The target is a CheW-like domain-containing protein, with this sequence: MPDLPTLTSTLALLPKKPLHPKNQGDTYLKFQLGEKTSAVLSMSRAQEVIVLPPGRLTPMPNMPPYVLGLLNRRSRVLWVIDLGKMLGLPEVLTNVQQYSIIIIRNSSGALGLVVQTVEGVVRLTPDSIQSPHGQVSSSLVPYLRGCTLQEREILLVLDTEAIMGYAQR

The starting binder is a nanobody, numbered sequentially along its chain: QVQLQESGGGLVQPGGSLRLSCAASGFTISDYNSYWVRQAPEKGLEWVSTISRNNGKTYYKDSVKGRFTVSRDNAKNTLYLQMNSLKPEDAAQYYCATFNGGFGALTYRGQGTQVTVSS

Backbone model:
């Protein structure tokens, strides 16, 4: 016997199918901030992904706990942060033998983001990105462009300018 | 554009003095904690000095305390490091960096300025 209309009931709970643009969506780097939290950021802002032992970072005095230190990379000094901790997530990095670091950039600066695991590249259409209000903690909202549901998982769509803290205001 | 530019490095004899500058453009440097760091060829980055965005309070690594002075000229939007009684172990590439203690993890960076101490 074929499965009866359970799928129809499930589909009724989903958002209305948007009209797809002719172009494909934008590319995003997908990563985990911890075992329960996945996020993406625009590939146009991702300069590189590197893996380093924690000892390669130089801690600085009197910094917030999420600031891991400074790194000299290609004759440039950049701050490196624990991204999940900066965002106030309760999850803790589980492997301290090495950091996975996403280096993001804008016109005049770079920032290293330590994450749990870099997973790869995904493509998101603009209409798949929803308002984060009511979907996530209000403390996260200033750092997000939105969120999206993918394969029963909520992905945080990060606002890299907000993360870098000197967004053009 | 937002930028930090270090300058003022050079060759100096032991016991000599140099004044490093870090000119900020595109943002107000006094809104940020400011840092001097350095890197010698066989060492990682080393913190040297901090000046707080709040009351301008200064902090120094023990090995430079009493010899180095960090300061800020807000009218010129420039951070300074006055280095006196220079020693061979002070030879390094010197960088400035800034950080706002809020959730703004601004990373302004220069290419550094070289300090060489030799007789």
């Amino acid at each position: 016997m074929p499965d009866l209309p359970t799928l129809t009931s499930t589909l009724a709970l989903l958002p209305k199918k948007p009209l797809h643009p002719k172009n494909q969506g934008d590319t995003y780097l997908k990563f985990q901030l911890g075992e329960k939290t996945s996020a993406v950021l625009s590939m146009s802002r991702a300069q590189e992904v590197i893996v380093l032992p924690p000892g390669r970072l130089t801690p600085m005095p009197n910094m917030p706990p999420y600031v891991l230190g400074l790194l000299n990379r290609r004759s440039r000094v950049l701050w490196v942060i624990d991204l999940g901790k900066m965002l106030g997530l309760p999850e803790v990095l589980t492997n301290v033998q090495q950091y996975s670091i996403i280096i993001i950039r804008n016109s005049s600066g770079a920032l290293g983001l330590v994450v749990q695991t870099v997973e790869g590249v995904v493509r998101l259409t603009p209409d798949s990105i929803q308002s984060p209000h009511g979907q996530v903690s209000s403390s996260l909202v200033p750092y997000l462009r939105g969120c999206t549901l993918q394969e029963r998982e909520i992905l945080l769509v990060l606002d890299t300018e907000a993360i870098m803290g000197y967004a053009q205001r | 554009q937002v930028q930090l530019q270090e300058s003022g490095g050079g060759l100096v004899q032991p016991g000599g003095s140099l004044r490093l500058s870090c000119a900020a453009s595109g943002f107000t440097i006094s809104d940020y904690n400011s840092y001097w760091v350095r890197q010698a060829p066989e060492k990682g980055l080393e913190w040297v000095s901090t000046i707080s965005r709040n009351n301008g309070k200064t902090y120094y690594k023990d090995s430079v305390k009493g010899r180095f002075t960090v300061s800020r000229d807000n009218a010129k939007n420039t951070l300074y490091l006055q280095m006196n009684s220079l020693k061979p172990e002070d030879a390094a590439q010197y960088y400035c960096a800034t950080f706002n203690g809020g959730f703004g993890a601004l990373t302004y960076r220069g290419q550094g300025t070289q300090v060489t101490v030799s007789s």

All structures and outcomes here are computed rather than measured, so every statement about binding is a prediction drawn from a modelled interface.

## Variant 1: p.Tyr35Val

The replacement p.Tyr35Val shortens a CDR1 side chain that rests against the target's Met60, Met63 and Trp79. Judged against the parent (the best design so far, here the starting nanobody), the variant's predicted hold on the target is far looser. No reliable binding pose emerges, so there are no new contacts to inspect. Valine probably cannot fill the space that the tyrosine ring occupies among these hydrophobic residues.

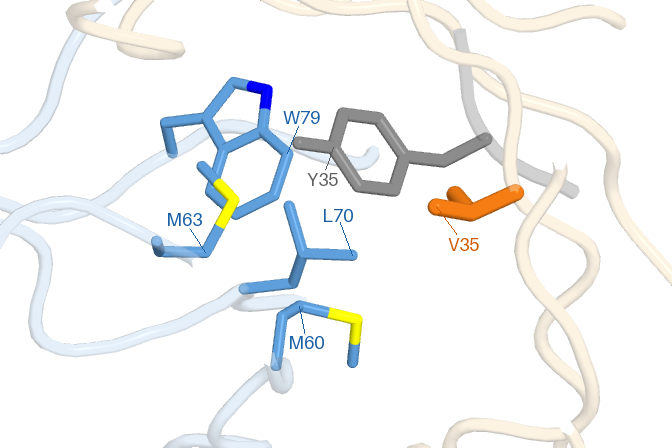
Close-up of p.Tyr35Val, with the old side chain in gray, the new one in orange, and the target's Met60, Met63, Leu70 and Trp79 in blue. Each close-up shows one of several predicted models, with close polar atoms joined by dashes; only those that persist from model to model count as bonds in the text.

## Variant 2: p.Thr107Val

In CDR3, p.Thr107Val exchanges a hydroxyl for a methyl group on a residue that only grazes the target's Ala110. The variant is expected to bind about as well as the parent, which is kept. Valine finds no steady partner on the target, so the added hydrophobic surface presumably goes unused.

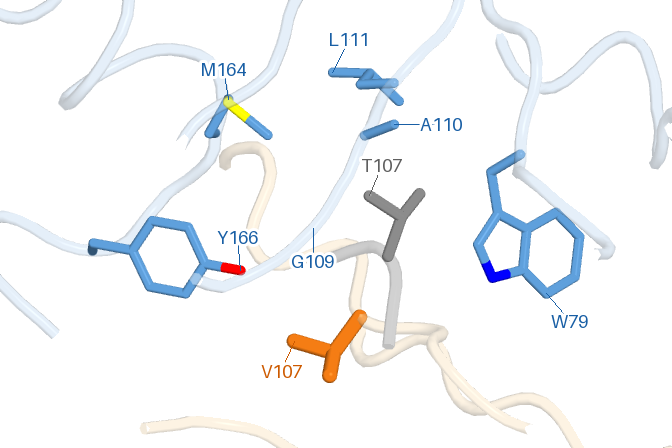
The p.Thr107Val site, with target residues including Trp79, Ala110 and Leu111.

## Variant 3: p.Thr107Ile

With p.Thr107Ile, the same binder threonine beside the target's Ala110 gives way to a larger branched side chain. The prediction is essentially no change in affinity, and threonine stays. Isoleucine does reach the target's Leu70, Val77, Leu78 and Trp79. These contacts do not explain the flat result, and they show that touching more of the target need not improve a design.

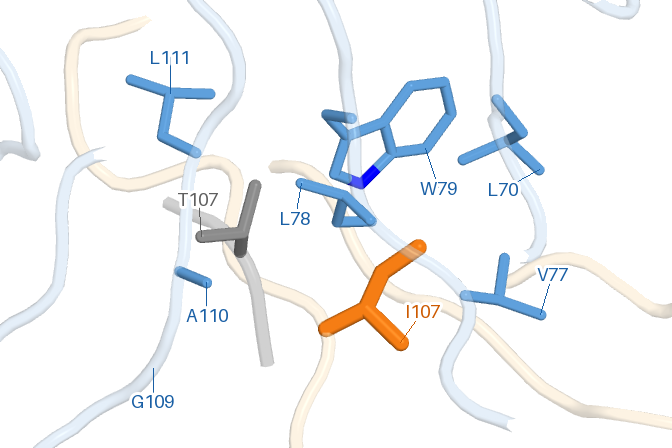
The replacement p.Thr107Ile beside the target's Leu70, Val77, Leu78 and Trp79.

## Variant 4: p.Thr107Met + p.Tyr108Leu

The pair p.Thr107Met + p.Tyr108Leu alters adjacent CDR3 residues: Thr107 brushes the target's Ala110, while Tyr108 has no lasting contact. Computed affinity roughly matches the parent's, and neither replacement is kept. The binder shifts its pose, setting Met107 against the target's Trp79 and Leu111, and Leu108 against the target's Ser108. Any benefit from this packing may be offset by the repositioning.

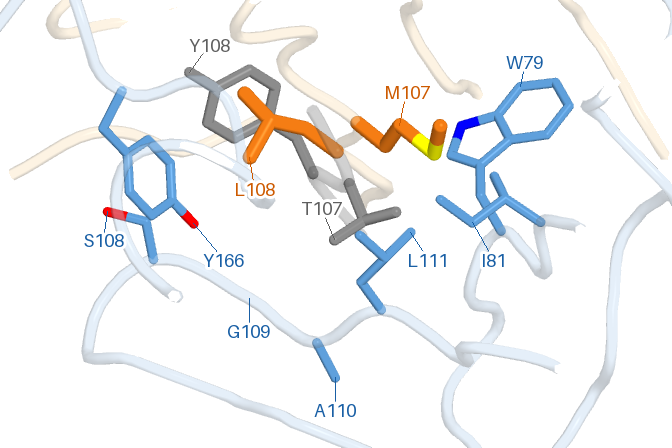
The pair p.Thr107Met + p.Tyr108Leu near the target's Trp79, Ser108 and Leu111.

## Variant 5: p.Tyr35Leu + p.Tyr108Met

Two binder rings are removed in p.Tyr35Leu + p.Tyr108Met. Tyr35 lies on the target's Met60, Met63 and Trp79, whereas Tyr108 has no regular partner. Compared with the parent, the predicted hold is much looser, and the complex cannot be modelled with confidence. The replacements are not separated, but position 35 is the likelier cause, since valine alone there has a similar effect. Hydrophobic character without the ring seems insufficient.

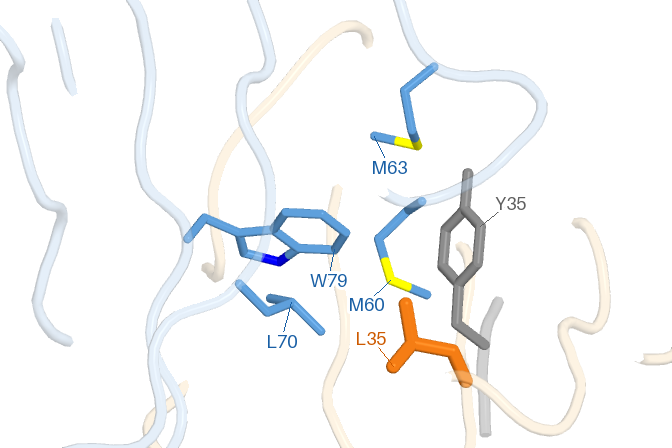
The p.Tyr35Leu replacement among the target's Met60, Met63, Leu70 and Trp79.

## Variant 6: p.Tyr108Phe

The replacement p.Tyr108Phe takes just the hydroxyl from a CDR3 tyrosine that makes no steady target contact. By prediction, the variant should bind about as well as the parent, so tyrosine remains. Phenylalanine merely skims the target's Val77 and Ser108, suggesting that this position contributes little in the present pose.

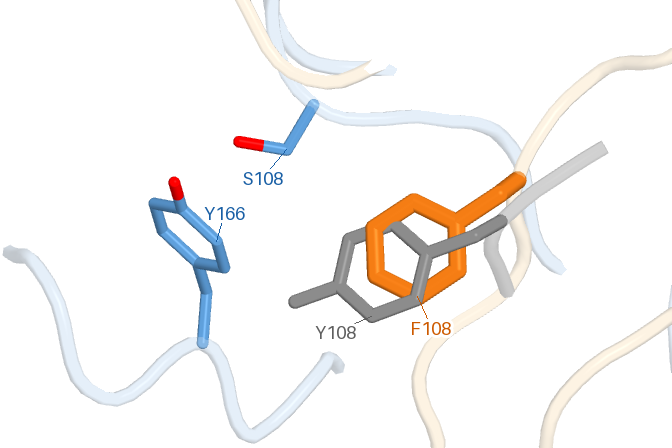
A view of p.Tyr108Phe with the target's Ser108 and Tyr166.

## Variant 7: p.Ala105Glu + p.Thr107Asp

Two negative charges enter CDR3 with p.Ala105Glu + p.Thr107Asp. Beforehand, the binder's Ala105 has no stable contact and its Thr107 lightly touches the target's Ala110. The computed result is a loss in affinity.

Glu105 only grazes the target's Val77, Ser108, Gly109 and Ala110, and Asp107 has no steady partner, although the binder's Phe103 gains packing on the target's Trp79. Neither acid forms a salt bridge, so either may give up some hydration without compensation.

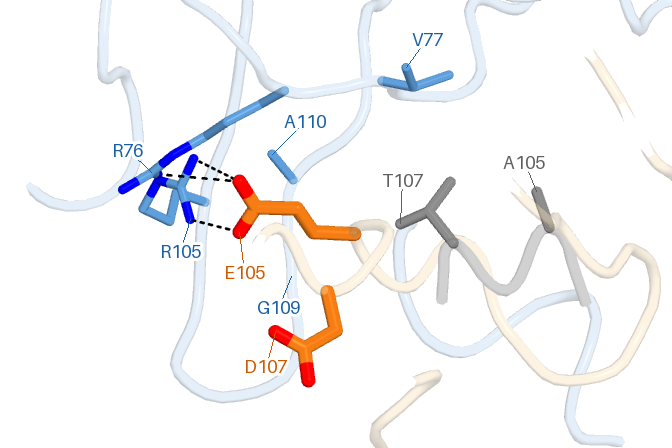
The pair p.Ala105Glu + p.Thr107Asp, with the old binder laid onto the new pose, near the target's Arg76, Val77, Arg105 and Ala110.

## Variant 8: p.Ala97Leu

At the start of CDR3, p.Ala97Leu enlarges a residue that scarcely reaches the target's Trp79. Predicted affinity increases relative to the parent, and this variant becomes the new parent.

Leucine settles against the target's Leu70 and Val77, both on strands. It probably fills a hydrophobic gap left by alanine, and burying that surface appears to outweigh the loss of a hydrogen bond between the binder's Tyr95 and the target's Asn72.

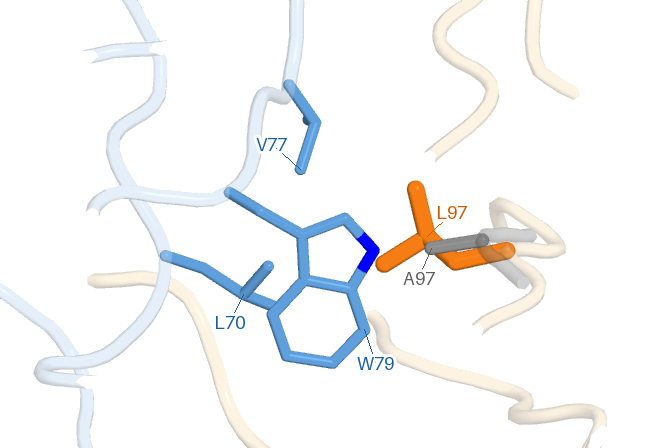
The replacement p.Ala97Leu with the target's Leu70, Val77 and Trp79.

## Variant 9: p.Thr98Val + p.Thr107Asp

The pair p.Thr98Val + p.Thr107Asp removes two CDR3 threonines. In the new parent, Thr98 makes a backbone hydrogen bond to the target's Trp79, while Thr107 now leans on the target's Leu78 and hydrogen-bonds to the backbone of its Ala110. Against this parent, the variant's modelled hold is looser.

Val98 keeps only a faint contact with Trp79, and Asp107 lies against that same ring. The binder's Phe99 and Gly101 also lose their contacts with the target's Tyr66. The lost hydrogen bonds and a charge beside a hydrophobic surface are both plausible costs, but neither replacement can be singled out.

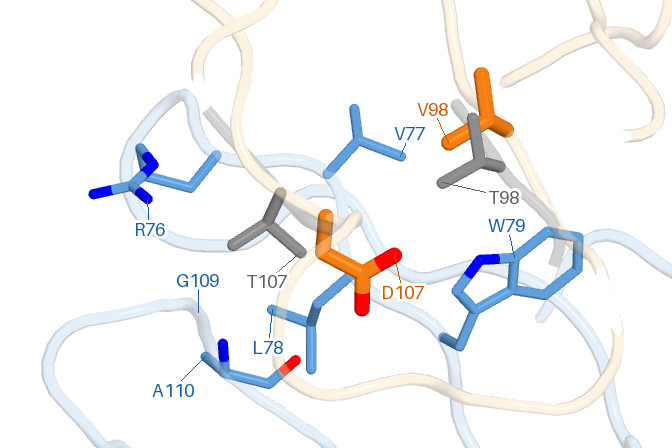
The pair p.Thr98Val + p.Thr107Asp beside the target's Val77, Leu78, Trp79 and Ala110.

## Variant 10: p.Phe99Leu

The replacement p.Phe99Leu changes a CDR3 ring surrounded by the target's Met63, Pro64, Tyr66, Val67 and Trp79. The variant is expected to bind less tightly than the parent.

Of those partners, leucine retains only Trp79, and the pose shifts. The binder's Phe103 moves onto the target's Val67 and Trp79, and its Gly104 forms a backbone hydrogen bond with the target's Ala110, but binder residues Val2, Tyr95 and Thr98 lose interactions. The broad ring at position 99 seems to span this patch and steady the loop in a way leucine cannot.

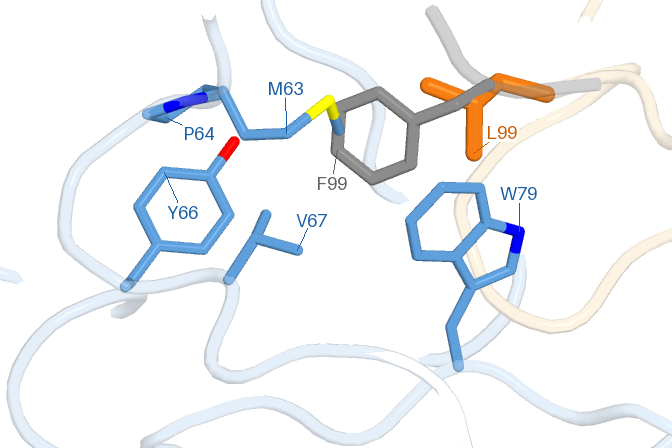
The p.Phe99Leu site with the target's Met63, Pro64, Tyr66, Val67 and Trp79.

## Variant 11: p.Leu97Phe

With p.Leu97Phe, an aromatic ring replaces the binder leucine that sits on the target's Leu70 and Val77. The prediction is a loss in affinity. Phenylalanine touches the same residues, while the binder's Val2 loses contact with the target's Ser108. The local contacts do not explain the loss, though a larger, more rigid side chain may fit the space less comfortably.

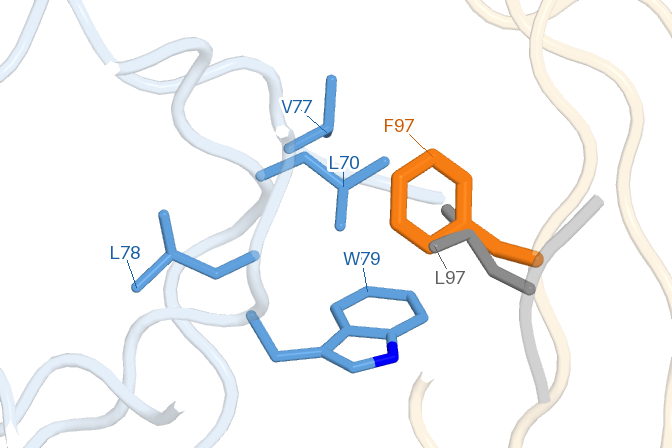
A view of p.Leu97Phe with the target's Leu70, Val77, Leu78 and Trp79.

## Variant 12: p.Leu97Tyr

The replacement p.Leu97Tyr brings both a ring and a hydroxyl to the binder position facing the target's Leu70 and Val77. Computed affinity falls far below the parent's.

Tyrosine keeps only Val77, and the pose changes. The binder's Gln39 and Leu45 lose their interactions with the target's Asn72, and its Val2 leaves the target's Ser108. New packing by binder residues Tyr59 and Phe103 does not compensate. Tyrosine is probably too long and too polar at its tip for this site, and so displaces the framework.

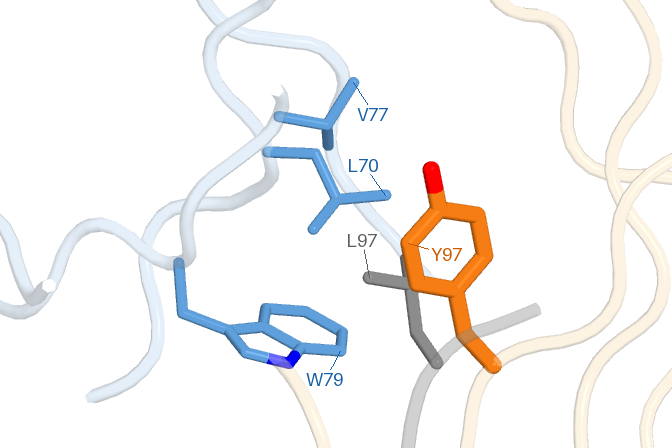
The replacement p.Leu97Tyr beside the target's Leu70, Val77 and Trp79.

## Variant 13: p.Phe103Leu

Further along CDR3, p.Phe103Leu replaces a ring that rests on Met86, in a target helix. The variant is predicted to bind about as well as the parent and is not carried forward. Leucine lies against the target's Tyr143 instead, apparently trading one hydrophobic contact for a comparable one. Unlike position 99, this position seems not to need a ring.

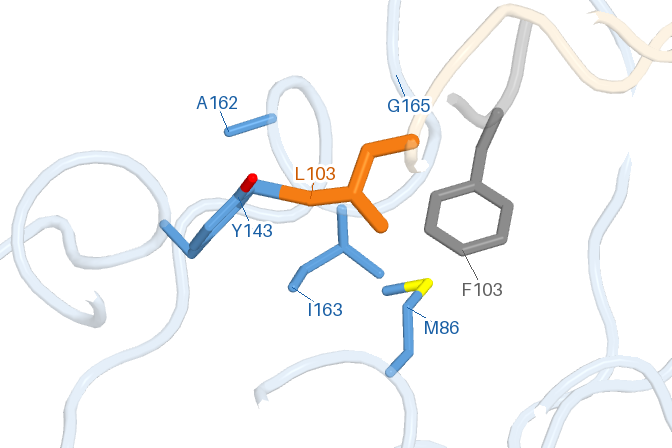
The replacement p.Phe103Leu, with the old binder superimposed on the new pose, near the target's Met86, Tyr143 and Ile163.

## Variant 14: p.Phe103His + p.Leu106Arg

The pair p.Phe103His + p.Leu106Arg makes CDR3 more polar. In the parent, Phe103 contacts the target's Met86, and Leu106 just brushes the target's Ser108 and Tyr166. Judged against that parent, the variant's predicted hold is firmer, and both replacements pass into the new parent.

The pose shifts, leaving His103 in only light contact with the target's Tyr143, Ala162 and Gly165, while Arg106 lies along the target's Gly165 and Tyr166. Between them, the binder's Gly104 gains a backbone hydrogen bond to Tyr143. The binder's Ala105 now meets the target's Leu111 and forms a backbone-to-backbone hydrogen bond with its Ile163.

Arginine's long chain and flat charged end suit an aromatic neighbour, and the reseated loop plausibly benefits from its new hydrogen bonds. Neither replacement is tested alone, so the credit belongs to the pair.

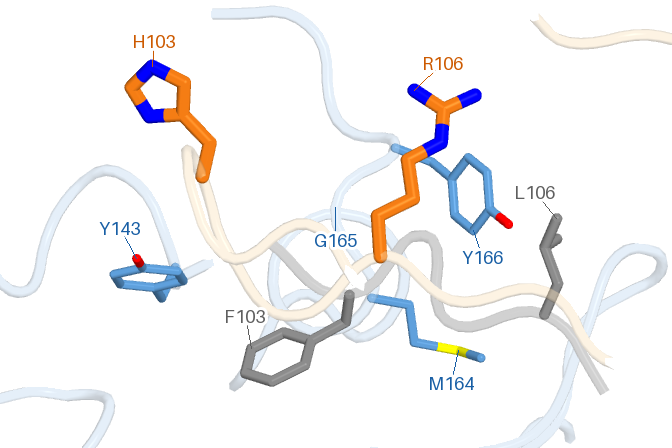
The pair p.Phe103His + p.Leu106Arg, with the old binder laid onto the new pose, near the target's Tyr143, Met164, Gly165 and Tyr166.

## Variant 15: p.Tyr35Trp + p.Leu97Val

In p.Tyr35Trp + p.Leu97Val, one binder side chain grows and another shrinks. Tyr35 contacts the target's Met60, Met63 and Trp79, and Leu97 now contacts its Leu70, Val77 and Trp79. The computed outcome is a large loss in affinity.

Trp35 keeps the tyrosine's partners, but Val97 does not reach Val77, and the binder's Gly104 loses its hydrogen bond to the target's Tyr143. Crowding at position 35, a gap at position 97, or both could be responsible.

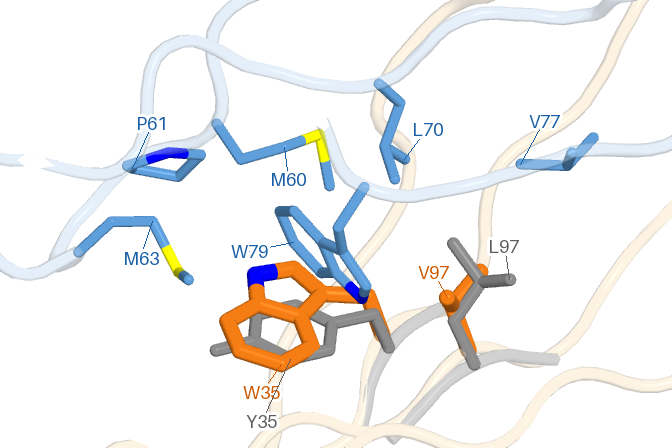
The pair p.Tyr35Trp + p.Leu97Val among the target's Met60, Met63, Leu70, Val77 and Trp79.

## Variant 16: p.Phe99Tyr + p.Gly101Ile

The pair p.Phe99Tyr + p.Gly101Ile adds a hydroxyl and a branched side chain to CDR3. Phe99 nestles among the target's Met63, Pro64, Tyr66, Val67 and Trp79, while Gly101 grazes Tyr66. Predicted affinity drops sharply relative to the parent.

Tyr99 retains most of the ring's packing and hydrogen-bonds to Tyr66. Ile101 meets Pro64 and bonds to Tyr66 through its backbone. In the framework, however, the binder's Val37 loses the target's Leu70, and its Leu45 loses the target's Leu71 and Asn72. The added bulk, or the loss of glycine's flexibility, may pry the framework away.

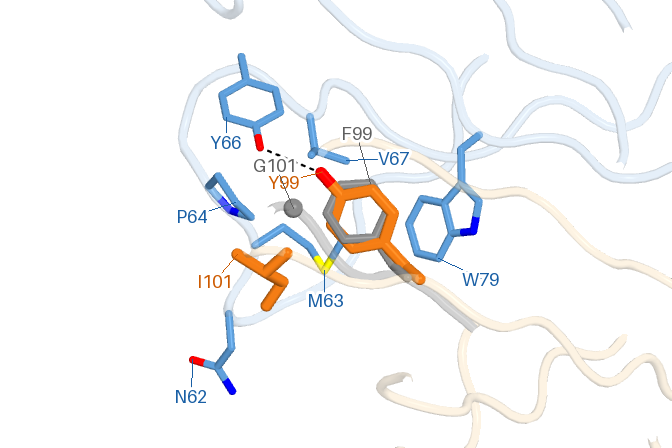
The pair p.Phe99Tyr + p.Gly101Ile with the target's Met63, Pro64, Tyr66, Val67 and Trp79.

## Variant 17: p.Leu97Tyr

Here p.Leu97Tyr is made in the parent carrying His103 and Arg106, where Leu97 touches the target's Leu70, Val77 and Trp79. The variant is expected to bind far less tightly than the parent, and no dependable pose is found. Seeing a large predicted loss in both backgrounds suggests that tyrosine is a poor fit for the site itself.

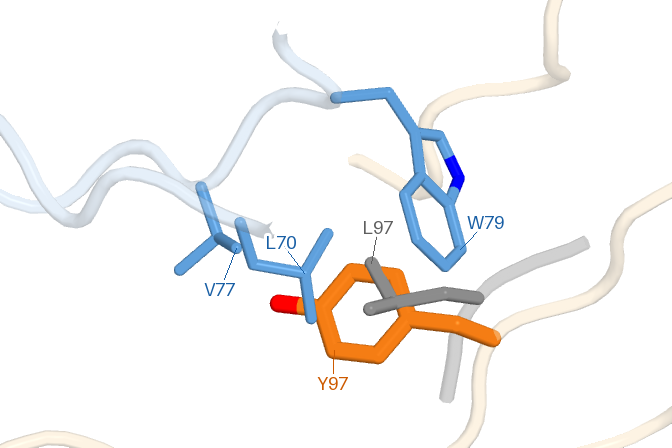
The p.Leu97Tyr site with the target's Leu70, Val77 and Trp79.

## The resulting design

The best design overall is variant 14, which differs from the start by p.Ala97Leu + p.Phe103His + p.Leu106Arg: QVQLQESGGGLVQPGGSLRLSCAASGFTISDYNSYWVRQAPEKGLEWVSTISRNNGKTYYKDSVKGRFTVSRDNAKNTLYLQMNSLKPEDAAQYYCLTFNGGHGARTYRGQGTQVTVSS

It is predicted to bind far better than the starting nanobody, and its interface is modelled with confidence.

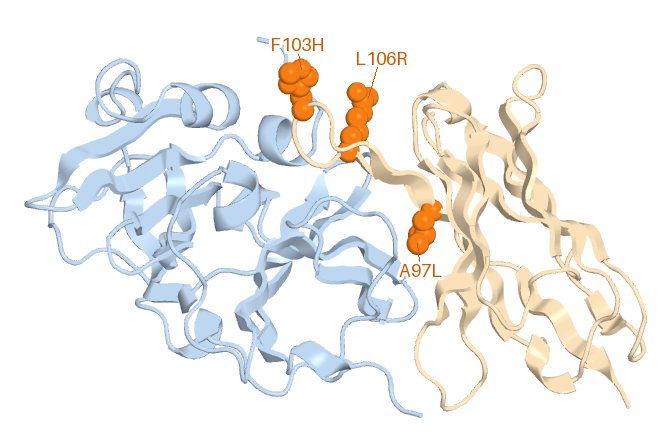
The whole final complex, with the target in pale blue, the binder in pale orange, and side chains that differ from the start as orange spheres.

The predictions favor a binder that closely fits the target's hydrophobic surface around Met60, Met63, Leu70, Val77 and Trp79. That means tyrosine at binder position 35, phenylalanine at 99 and a medium-sized aliphatic side chain, leucine, at 97. The binder's Val37, Leu45, Trp47 and Tyr95 add framework packing, and its Gln39 hydrogen-bonds to the target's Asn72, although none of these is varied.

They also favor a CDR3 whose backbone hydrogen-bonds to the target through Thr98, Gly104 and Ala105, an arrangement reached with His103 and Arg106 together. Binder positions 107 and 108 tolerate several hydrophobic side chains in the starting design, without predicted gain.

The changes to avoid are aliphatic residues at 35, aromatic rings at 97 and leucine at 99. Aspartate at 107, tryptophan at 35 and added bulk at 99 and 101 are also suspect, though each is seen only in combination. Above all, the predictions favor side chains sized to the available space, which add contact while leaving the framework seated on the target.